# Designing a nanobody against a MarR family regulator

An arginine reaches out from a strand of the target, placing a positive charge between helices on one side and a patch of leucine and isoleucine on the other. The target is a DNA-binding MarR family transcriptional regulator from Actinomycetes, and the binder is a nanobody.

Target sequence: MGDVVGRICAQWREQRPDLDVSPIDVIGRVRRLGALTNQLDESAFTDAGLSRMEFEVLSALRRAGGGLRPSQLTKETLSSGAATTKRLARLEAEGLITRTLSRRDRREIDVRLTGEGLELIDRLFPQQLERERALLAPLAADEREKLGELLAKVLESLG

Starting nanobody: QVQLVESGGGLVQPGGSLRLSCAASGFTSSIDIMYWVRQAPGKGPEWLSHMNLGNGFIKYTDSVKGRFTISRDNAKNTLYLQMNSLKPDDTAVYYCVAVDEDNPDSAYWGQGTQVTVSS

Here is the predicted structure of the unmutated complex.
């Protein structure tokens, strides 16, 4: 194998021929792809003045098409309540979101994108998709579908 | 758990000024954000201004920007709304609202104070 993970597996097989290191062929490459995709996104997020987790908040709000409660955002971004509160405060200070009282129940708080927040996520998200499409270019369409299916299967077993 | 008491409302002529106060008590150490909201007869609540207590961020709705000023006495957990250049359209019950970072989906409301602007 010509990639770093293939070299790592070969080195381990040489040093510990008693171990089945075949899980590294999959998990090692998943980890490396995650790190590389994060690196590819970093300049776009930095240029926009966002962290990745702040981008995820904007993305969750954009997908919802309306408001989300802060607890829903904590769940959507796999974060803590305290971390979510800090992110919302910063995003609001930057004019990208607003926290408002719910029209349905004034005792509830909704988080919504502002016009500027909407414009920002609508620029950044297609750019992210373009980078991801380029990364997947070596795979045929059926290979992309199968890879997504297999990863979903593994993720489902985790909970 | 958080208790809010508004005061300072009353009758004032157009062009006049009032200063509203909101005293917060109870378990106030985790209050994240405080709002001023008003409700005119027959209308829904209108969000006027808020302050994030951690970073000091302040926002106003356009209809009150330049006329109303939100401020806070850090030592007393008291939020203020200075209202200048009052108009008959500002007639409403004014509420103080707080959000606790430990229960961020929910807002605590005060009982309100009436402001009436008429000649």
């Amino acid at each position: 194998m010509g990639d770093v993970v293939g070299r790592i597996c070969a080195q381990w097989r040489e040093q510990r021929p008693d171990l089945d290191v075949s899980p590294i062929d999959v998990i090692g490459r998943v980890r490396r792809l995650g790190a590389l995709t994060n690196q590819l996104d970093e300049s776009a997020f930095t240029d926009a003045g966002l962290s990745r987790m702040e981008f995820e908040v904007l993305s969750a709000l954009r997908r919802a098409g309306g408001g989300l409660r802060p607890s829903q955002l904590t769940k959507e971004t796999l974060s803590s309540g305290a971390a979510t509160t800090k992110r919302l405060a910063r995003l609001e200070a930057e004019g990208l979101i607003t926290r408002t009282l719910s029209r349905r129940d004034r005792r509830e708080i909704d988080v919504r994108l502002t016009g500027e927040g909407l414009e920002l996520i609508d620029r950044l998200f297609p750019q992210q998709l373009e980078r991801e499409r380029a990364l997947l270019a070596p795979l045929a369409a059926d290979e992309r579908e199968k890879l997504g299916e297999l990863l979903a299967k593994v993720l489902e077993s985790l909970g | 758990q958080v208790q809010l008491v508004e005061s300072g409302g009353g009758l004032v002529q157009p062009g006049g000024s009032l200063r509203l106060s909101c005293a917060a008590s109870g378990f106030t150490s985790s209050i994240d954000i405080m709002y001023w909201v008003r409700q005119a007869p027959g209308k829904g609540p209108e969000w006027l201004s808020h302050m994030n207590l951690g970073n000091g961020f302040i926002k106003y709705t356009d209809s009150v920007k330049g006329r109303f000023t939100i401020s806070r006495d850090n030592a007393k957990n008291t939020l203020y709304l200075q209202m200048n250049s009052l108009k008959p359209d500002d007639t409403a019950v004014y509420y103080c609202v707080a959000v606790d970072e430990d229960n961020p989906d929910s807002a605590y409301w005060g009982q309100g104070t009436q402001v009436t602007v008429s000649s």

All structures and binding outcomes here are computed predictions, and none is measured in an assay. Residues are numbered sequentially along each chain, not by an antibody scheme. Each candidate is built on the best design so far, called the reference, and compared with it.

1. The binder's Lys59, in CDR2, grazes target Thr98. Its Ala107, in CDR3, shares a backbone hydrogen bond with target Arg107 and rests against that residue and Ile109. Are arginine in place of Lys59 and isoleucine in place of Ala107 likely to harm binding? Yes, they are predicted to be harmful. The nanobody no longer has a reliable placement on the target, and neither substitution can be blamed alone.

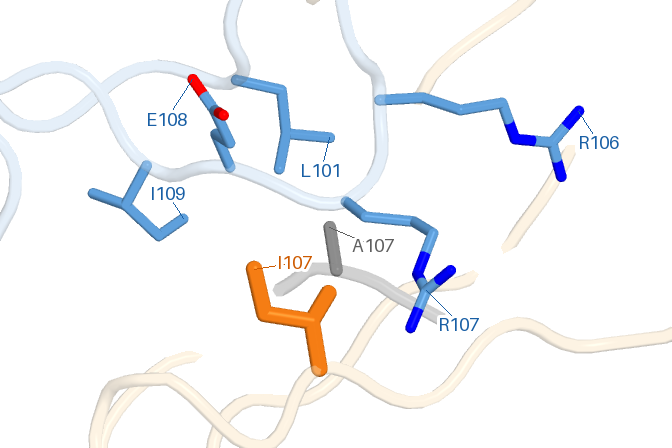
Isoleucine in place of binder Ala107, with the old side chain gray, the new one orange, and target residues including Arg107 and Ile109 blue. These views use one predicted model apiece and draw its polar contacts as dashes; a bond that most other predictions lack is treated as absent in the text.

2. Next to Ala107 and its backbone bond, binder Ser106 only brushes target Arg107 and Ile109. What happens to affinity with leucine in place of Ser106 and serine in place of Ala107? Predicted affinity falls. No convincing complex emerges, so there are no new contacts to explain the loss.

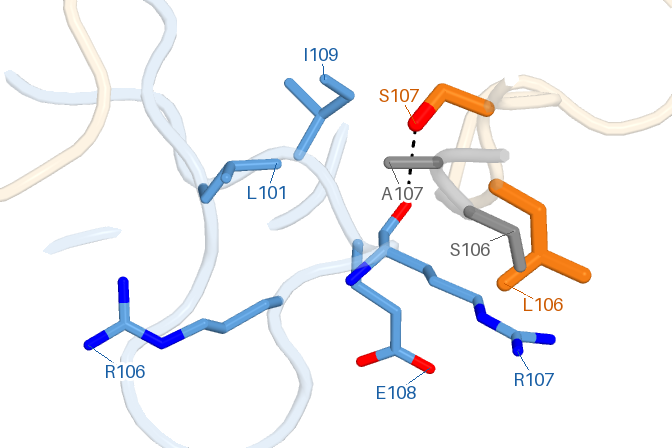
Leucine in place of binder Ser106 and serine in place of Ala107, with target Arg107 and Ile109.

3. Binder Asp32, in CDR1, forms a salt bridge with target Arg99. Binder Asp105, in CDR3, lies against target Arg69 and Ser71, hydrogen bonds to Ser71 and pairs backbones with Ile109. Do histidine in place of Asp32 and lysine in place of Asp105 improve binding? No, predicted binding is worse. The pose becomes uncertain, perhaps because losing acids and adding a lysine suits this arginine-rich surface poorly.

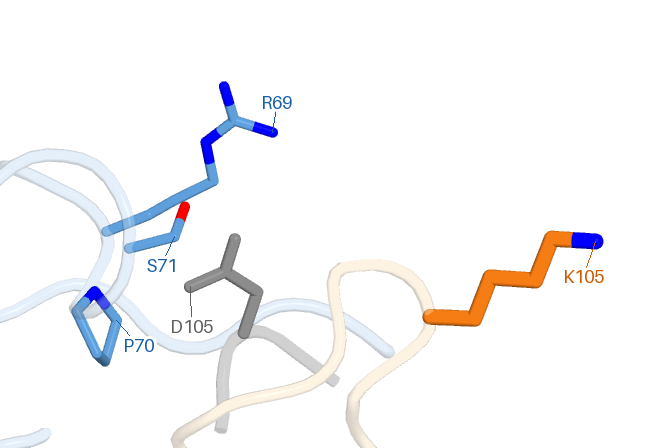
Lysine in place of binder Asp105, laid onto the earlier design's pose beside target Arg69, Pro70 and Ser71.

4. Binder Ala107 sits against target Arg107 and Ile109. With threonine in place of Ala107 and nothing else changed, is the candidate tighter or looser than the reference? Looser, by prediction. It finds no dependable position on the target. A branched side chain may fit badly where the two backbones come close enough to bond.

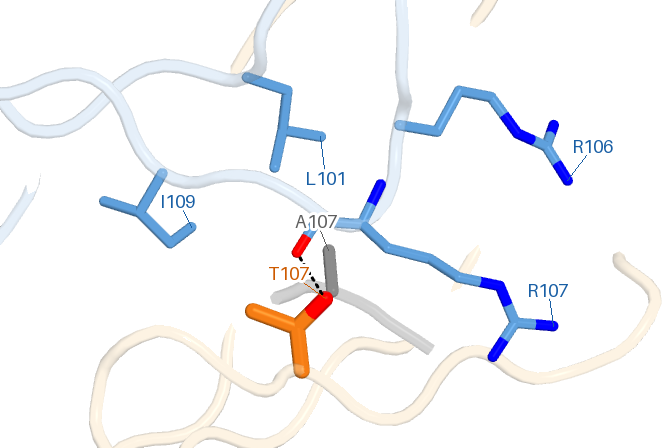
Threonine in place of binder Ala107, with target Leu101, Arg106, Arg107 and Ile109.

5. In CDR3, Pro104 leans on target Pro70, while Ser106 skims target Arg107 and Ile109. Do tyrosine in place of Pro104 and glutamate in place of Ser106 leave binding better or worse? Worse, as modelled. The nanobody cannot be placed with confidence. Losing proline may loosen the loop, though the glutamate could also contribute.

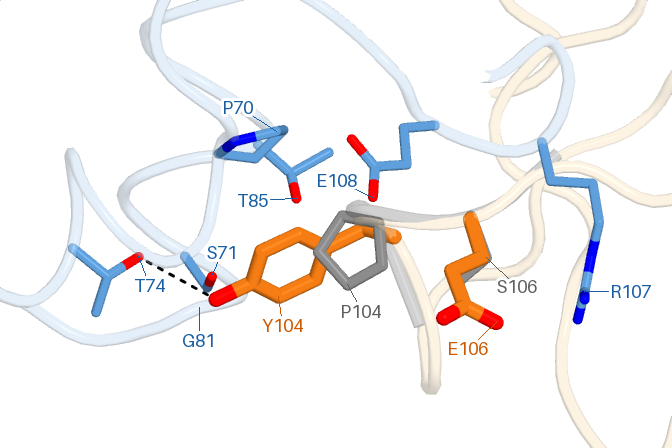
Tyrosine in place of binder Pro104 and glutamate in place of Ser106, with target Pro70, Thr85 and Arg107.

6. Binder Phe57, in CDR2, covers Glu92 and Ala93 on a target helix, and binder Val99, in CDR3, meets target Ile109. What do histidine in place of Phe57 and leucine in place of Val99 do to affinity? They are predicted to lower it. No trustworthy pose remains. Separate packing sites change together, so this candidate alone cannot show which matters.

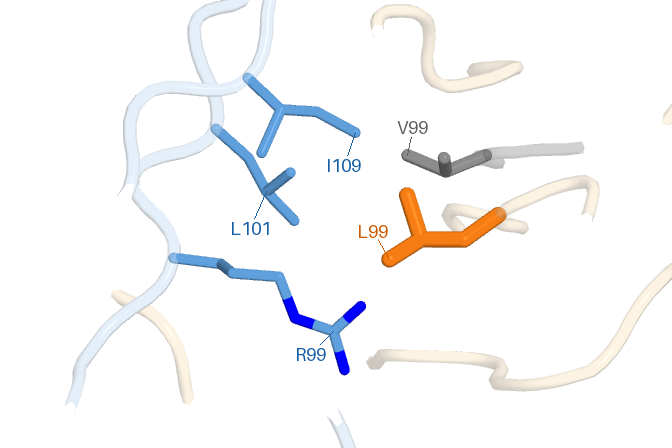
Leucine in place of binder Val99, with target Arg99, Leu101 and Ile109.

7. Binder Ser106 makes only glancing contact with target Arg107 and Ile109. Is arginine in place of Ser106 likely to harm binding? No, it is predicted to help, and this candidate replaces the starting design as the reference. The new arginine lies against target Arg107 despite their like charges. Its long chain and flat end group may supply enough packing to outweigh the repulsion.

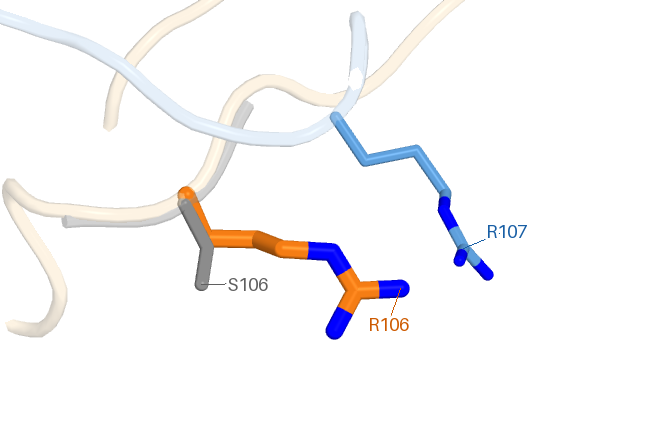
Arginine in place of binder Ser106, beside target Arg107.

8. In CDR3, Val97 hardly reaches target Leu101, and Asp100 has no lasting contact with the target. What happens to affinity with isoleucine in place of Val97 and threonine in place of Asp100? Computed affinity rises, and both are carried forward. Ile97 packs against target Leu101, while Thr100 still has no steady partner. Binder Glu101 now touches target Thr85 and hydrogen bonds to it through the backbone. The gain could come from the added packing or from a shift in the loop.

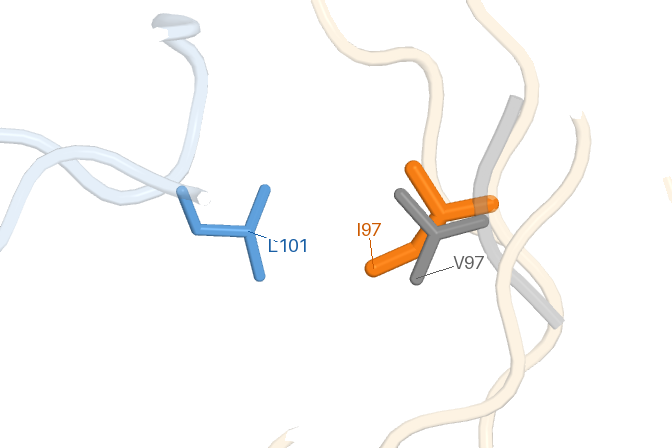
Isoleucine in place of binder Val97, beside target Leu101.

9. In CDR2, His50 hydrogen bonds to target Glu92, and Asn55 to the backbone of target Ala89. With arginine in place of His50 and tyrosine in place of Asn55, is the candidate tighter or looser than the reference? It is predicted to be looser. Arg50 bonds to target Thr98 instead, and Tyr55 spreads over target Ala89, Arg90 and Ala93. These contacts apparently fail to make up for the original hydrogen bonds to the helix.

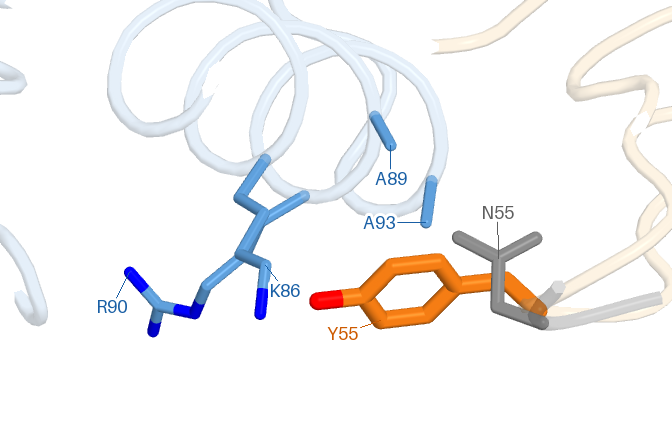
Tyrosine in place of binder Asn55, with target Ala89, Arg90 and Ala93.

10. Binder Pro104 rests on target Pro70. Does isoleucine in place of Pro104 give a tighter or a looser binder? A far looser one, by prediction. Isoleucine still reaches Pro70, but binder Glu101 loses its hold on target Thr85, and binder Ala107 comes away from target Ile109. These losses on either side suggest that proline sets the shape of CDR3.

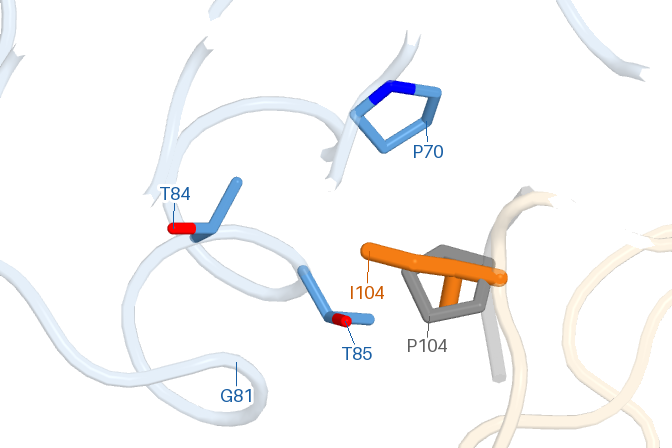
Isoleucine in place of binder Pro104, with target Pro70 and Thr85.

11. Binder Asp32 still has its salt bridge to target Arg99. Does isoleucine in place of Asp32 leave binding better or worse? Better, as modelled, and the candidate becomes the reference. Ile32 settles against target Thr85, while binder Glu101 gives up its contacts there. Nonpolar packing on the threonine may be worth more than this salt bridge, since charged groups pay a price for shedding water.

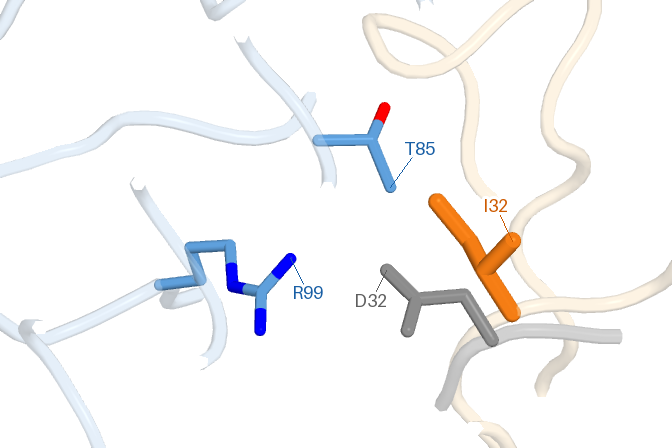
Isoleucine in place of binder Asp32, with target Thr85 and Arg99.

12. Binder Asn52, in CDR2, lightly touches target Ala89 and Arg99, and binder Ile97 presses on target Leu101. What do aspartate in place of Asn52 and valine in place of Ile97 do to affinity? They are predicted to raise it, and both enter the reference. Asp52 forms a salt bridge with target Arg99, the restored Val97 scarcely meets Leu101, and binder Arg106 no longer holds its charge near target Arg107. The new bridge is a plausible cause, though it is not tested alone.

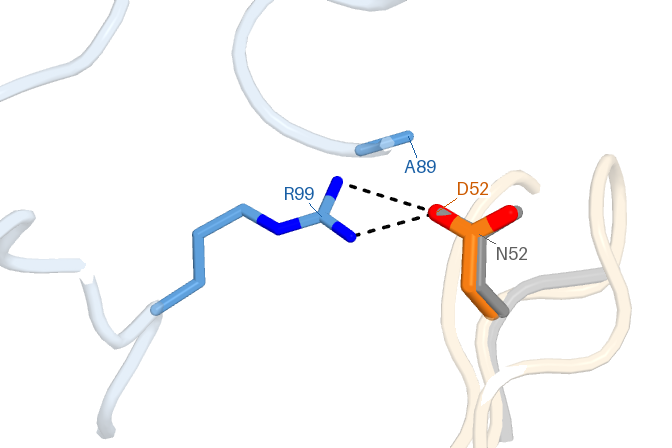
Aspartate in place of binder Asn52, with target Ala89 and Arg99.

13. Binder Ile33, in CDR1, lies along target Arg99, while binder Ala107 touches target Arg107 and bonds to its backbone. Are phenylalanine in place of Ile33 and glycine in place of Ala107 likely to harm binding? Yes, harm is predicted. Phe33 reaches target Arg99 and Ile109, binder Tyr35 gains target Thr100 and Leu101, and binder Arg106 forms a salt bridge with the target's Asp105. Gly107 keeps the backbone bond but loses its packing. That loss, added flexibility or the ring's bulk may outweigh the extra contacts.

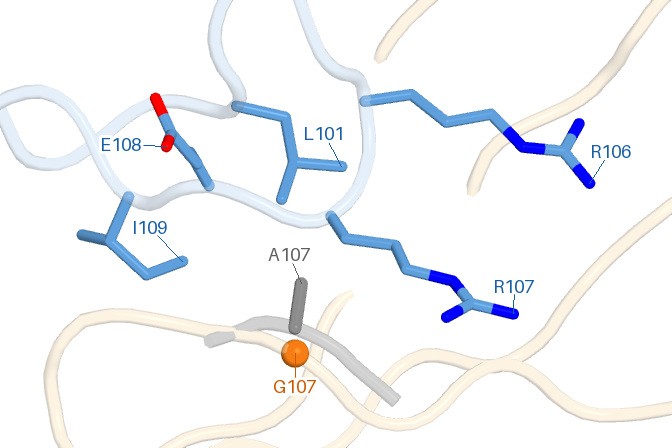
Glycine in place of binder Ala107, with target Arg107 and Ile109.

14. Binder Ile33 flanks target Arg99. What happens to affinity with leucine in place of Ile33? Predicted affinity holds about steady, and the reference keeps isoleucine. Leucine also lies against Arg99, and binder Tyr35 picks up a contact with target Leu101. Either aliphatic shape seems adequate here.

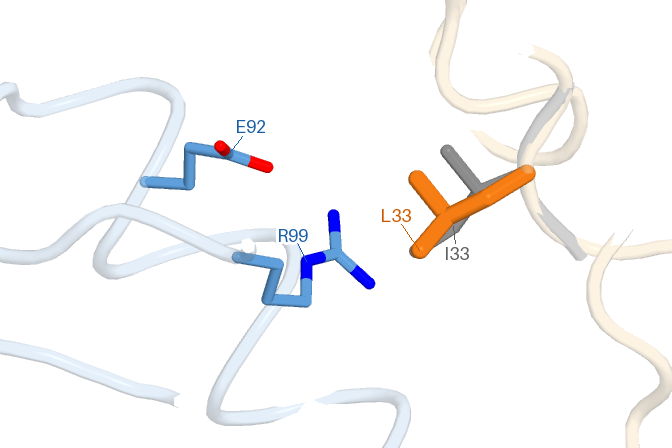
Leucine in place of binder Ile33, with target Glu92 and Arg99.

15. Binder Phe57 lies over target Glu92 and Ala93. Does histidine in place of Phe57, on its own, improve binding? No, predicted binding stays about the same, so phenylalanine remains. Histidine covers the same residues, suggesting that either flat ring serves. This casts suspicion on the leucine at binder position 99 in candidate 6, although the reference has changed since then.

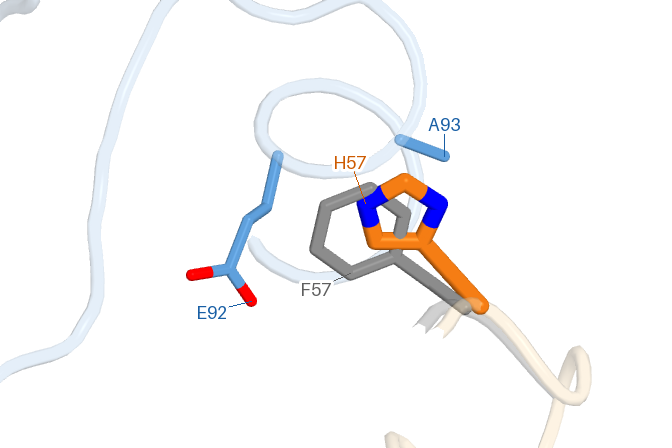
Histidine in place of binder Phe57, with target Glu92 and Ala93.

16. Binder Ile32 sits on target Thr85. With proline in place of Ile32, is the candidate tighter or looser than the reference? Looser, as computed, so isoleucine stays. Proline also meets Thr85, and the contacts do not explain the drop. Its constrained backbone may suit CDR1 poorly.

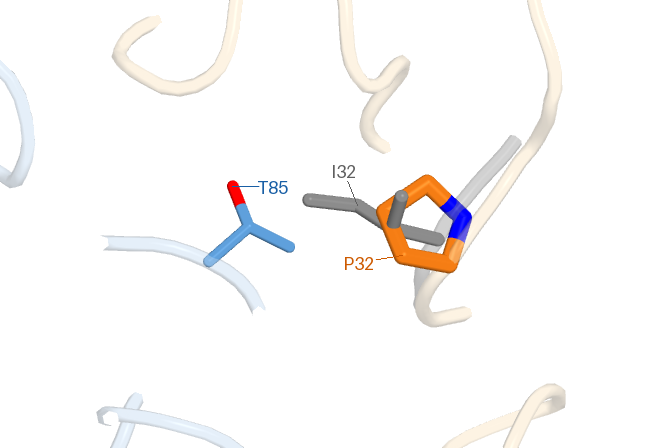
Proline in place of binder Ile32, beside target Thr85.

17. Binder Tyr35, in CDR1, hydrogen bonds to the backbone of target Arg99 and leans on Ile109. Does phenylalanine in place of Tyr35 leave binding better or worse? Neither; predicted binding looks about equal, and tyrosine is kept. Removing the hydroxyl removes the hydrogen bond, but the ring now meets both target Leu101 and Ile109, which may compensate.

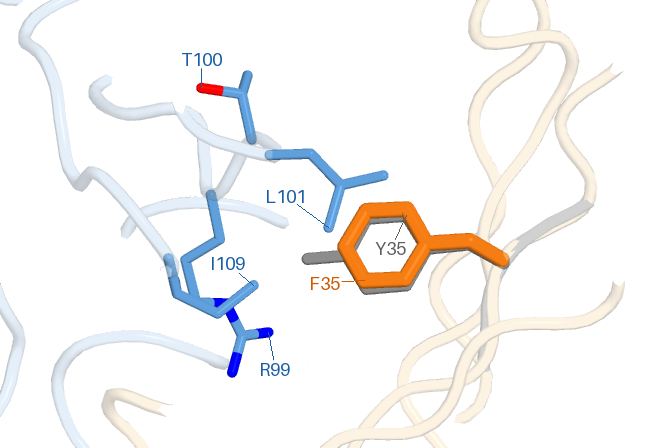
Phenylalanine in place of binder Tyr35, with target Arg99, Leu101 and Ile109.

The best design overall is candidate 12: QVQLVESGGGLVQPGGSLRLSCAASGFTSSIIIMYWVRQAPGKGPEWLSHMDLGNGFIKYTDSVKGRFTISRDNAKNTLYLQMNSLKPDDTAVYYCVAVTEDNPDRAYWGQGTQVTVSS

It carries isoleucine in place of Asp32, aspartate in place of Asn52, threonine in place of Asp100 and arginine in place of Ser106. Its predicted binding is far better than that of the starting design, and its interface is modelled with moderate confidence.

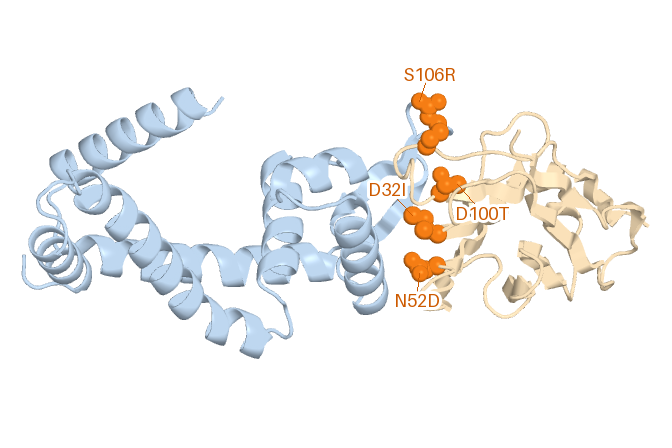
The whole final complex, with the target pale blue, the binder pale orange and the side chains that differ from the start as orange spheres.

What does this target want from a binder? Around target Arg99, the predictions favor an acid at binder position 52 and isoleucine or leucine at 33. Along the neighboring helix, they favor isoleucine at binder position 32 against target Thr85, and a ring at 57 over target Glu92 and Ala93. Binder His50 and Asn55 supply hydrogen bonds to the same helix.

At the nonpolar patch, the favored designs set binder Val99 and either tyrosine or phenylalanine at 35 against target Ile109, while the binder's framework Trp109, never varied, covers target Leu101 and Arg106. In CDR3 they keep Pro104 against target Pro70, Asp105 bonded to target Ser71 and Ile109, and a small alanine at 107 where the backbones pair. Arginine is preferred to serine at binder position 106.

The predictions argue against isoleucine in place of the binder's Pro104, threonine in place of its Ala107 and proline at its position 32. Other replacements of binder Ala107, and those of His50, Asn55, Val99 and Asp105, also fare worse, but they appear only in paired substitutions, so those warnings are less certain.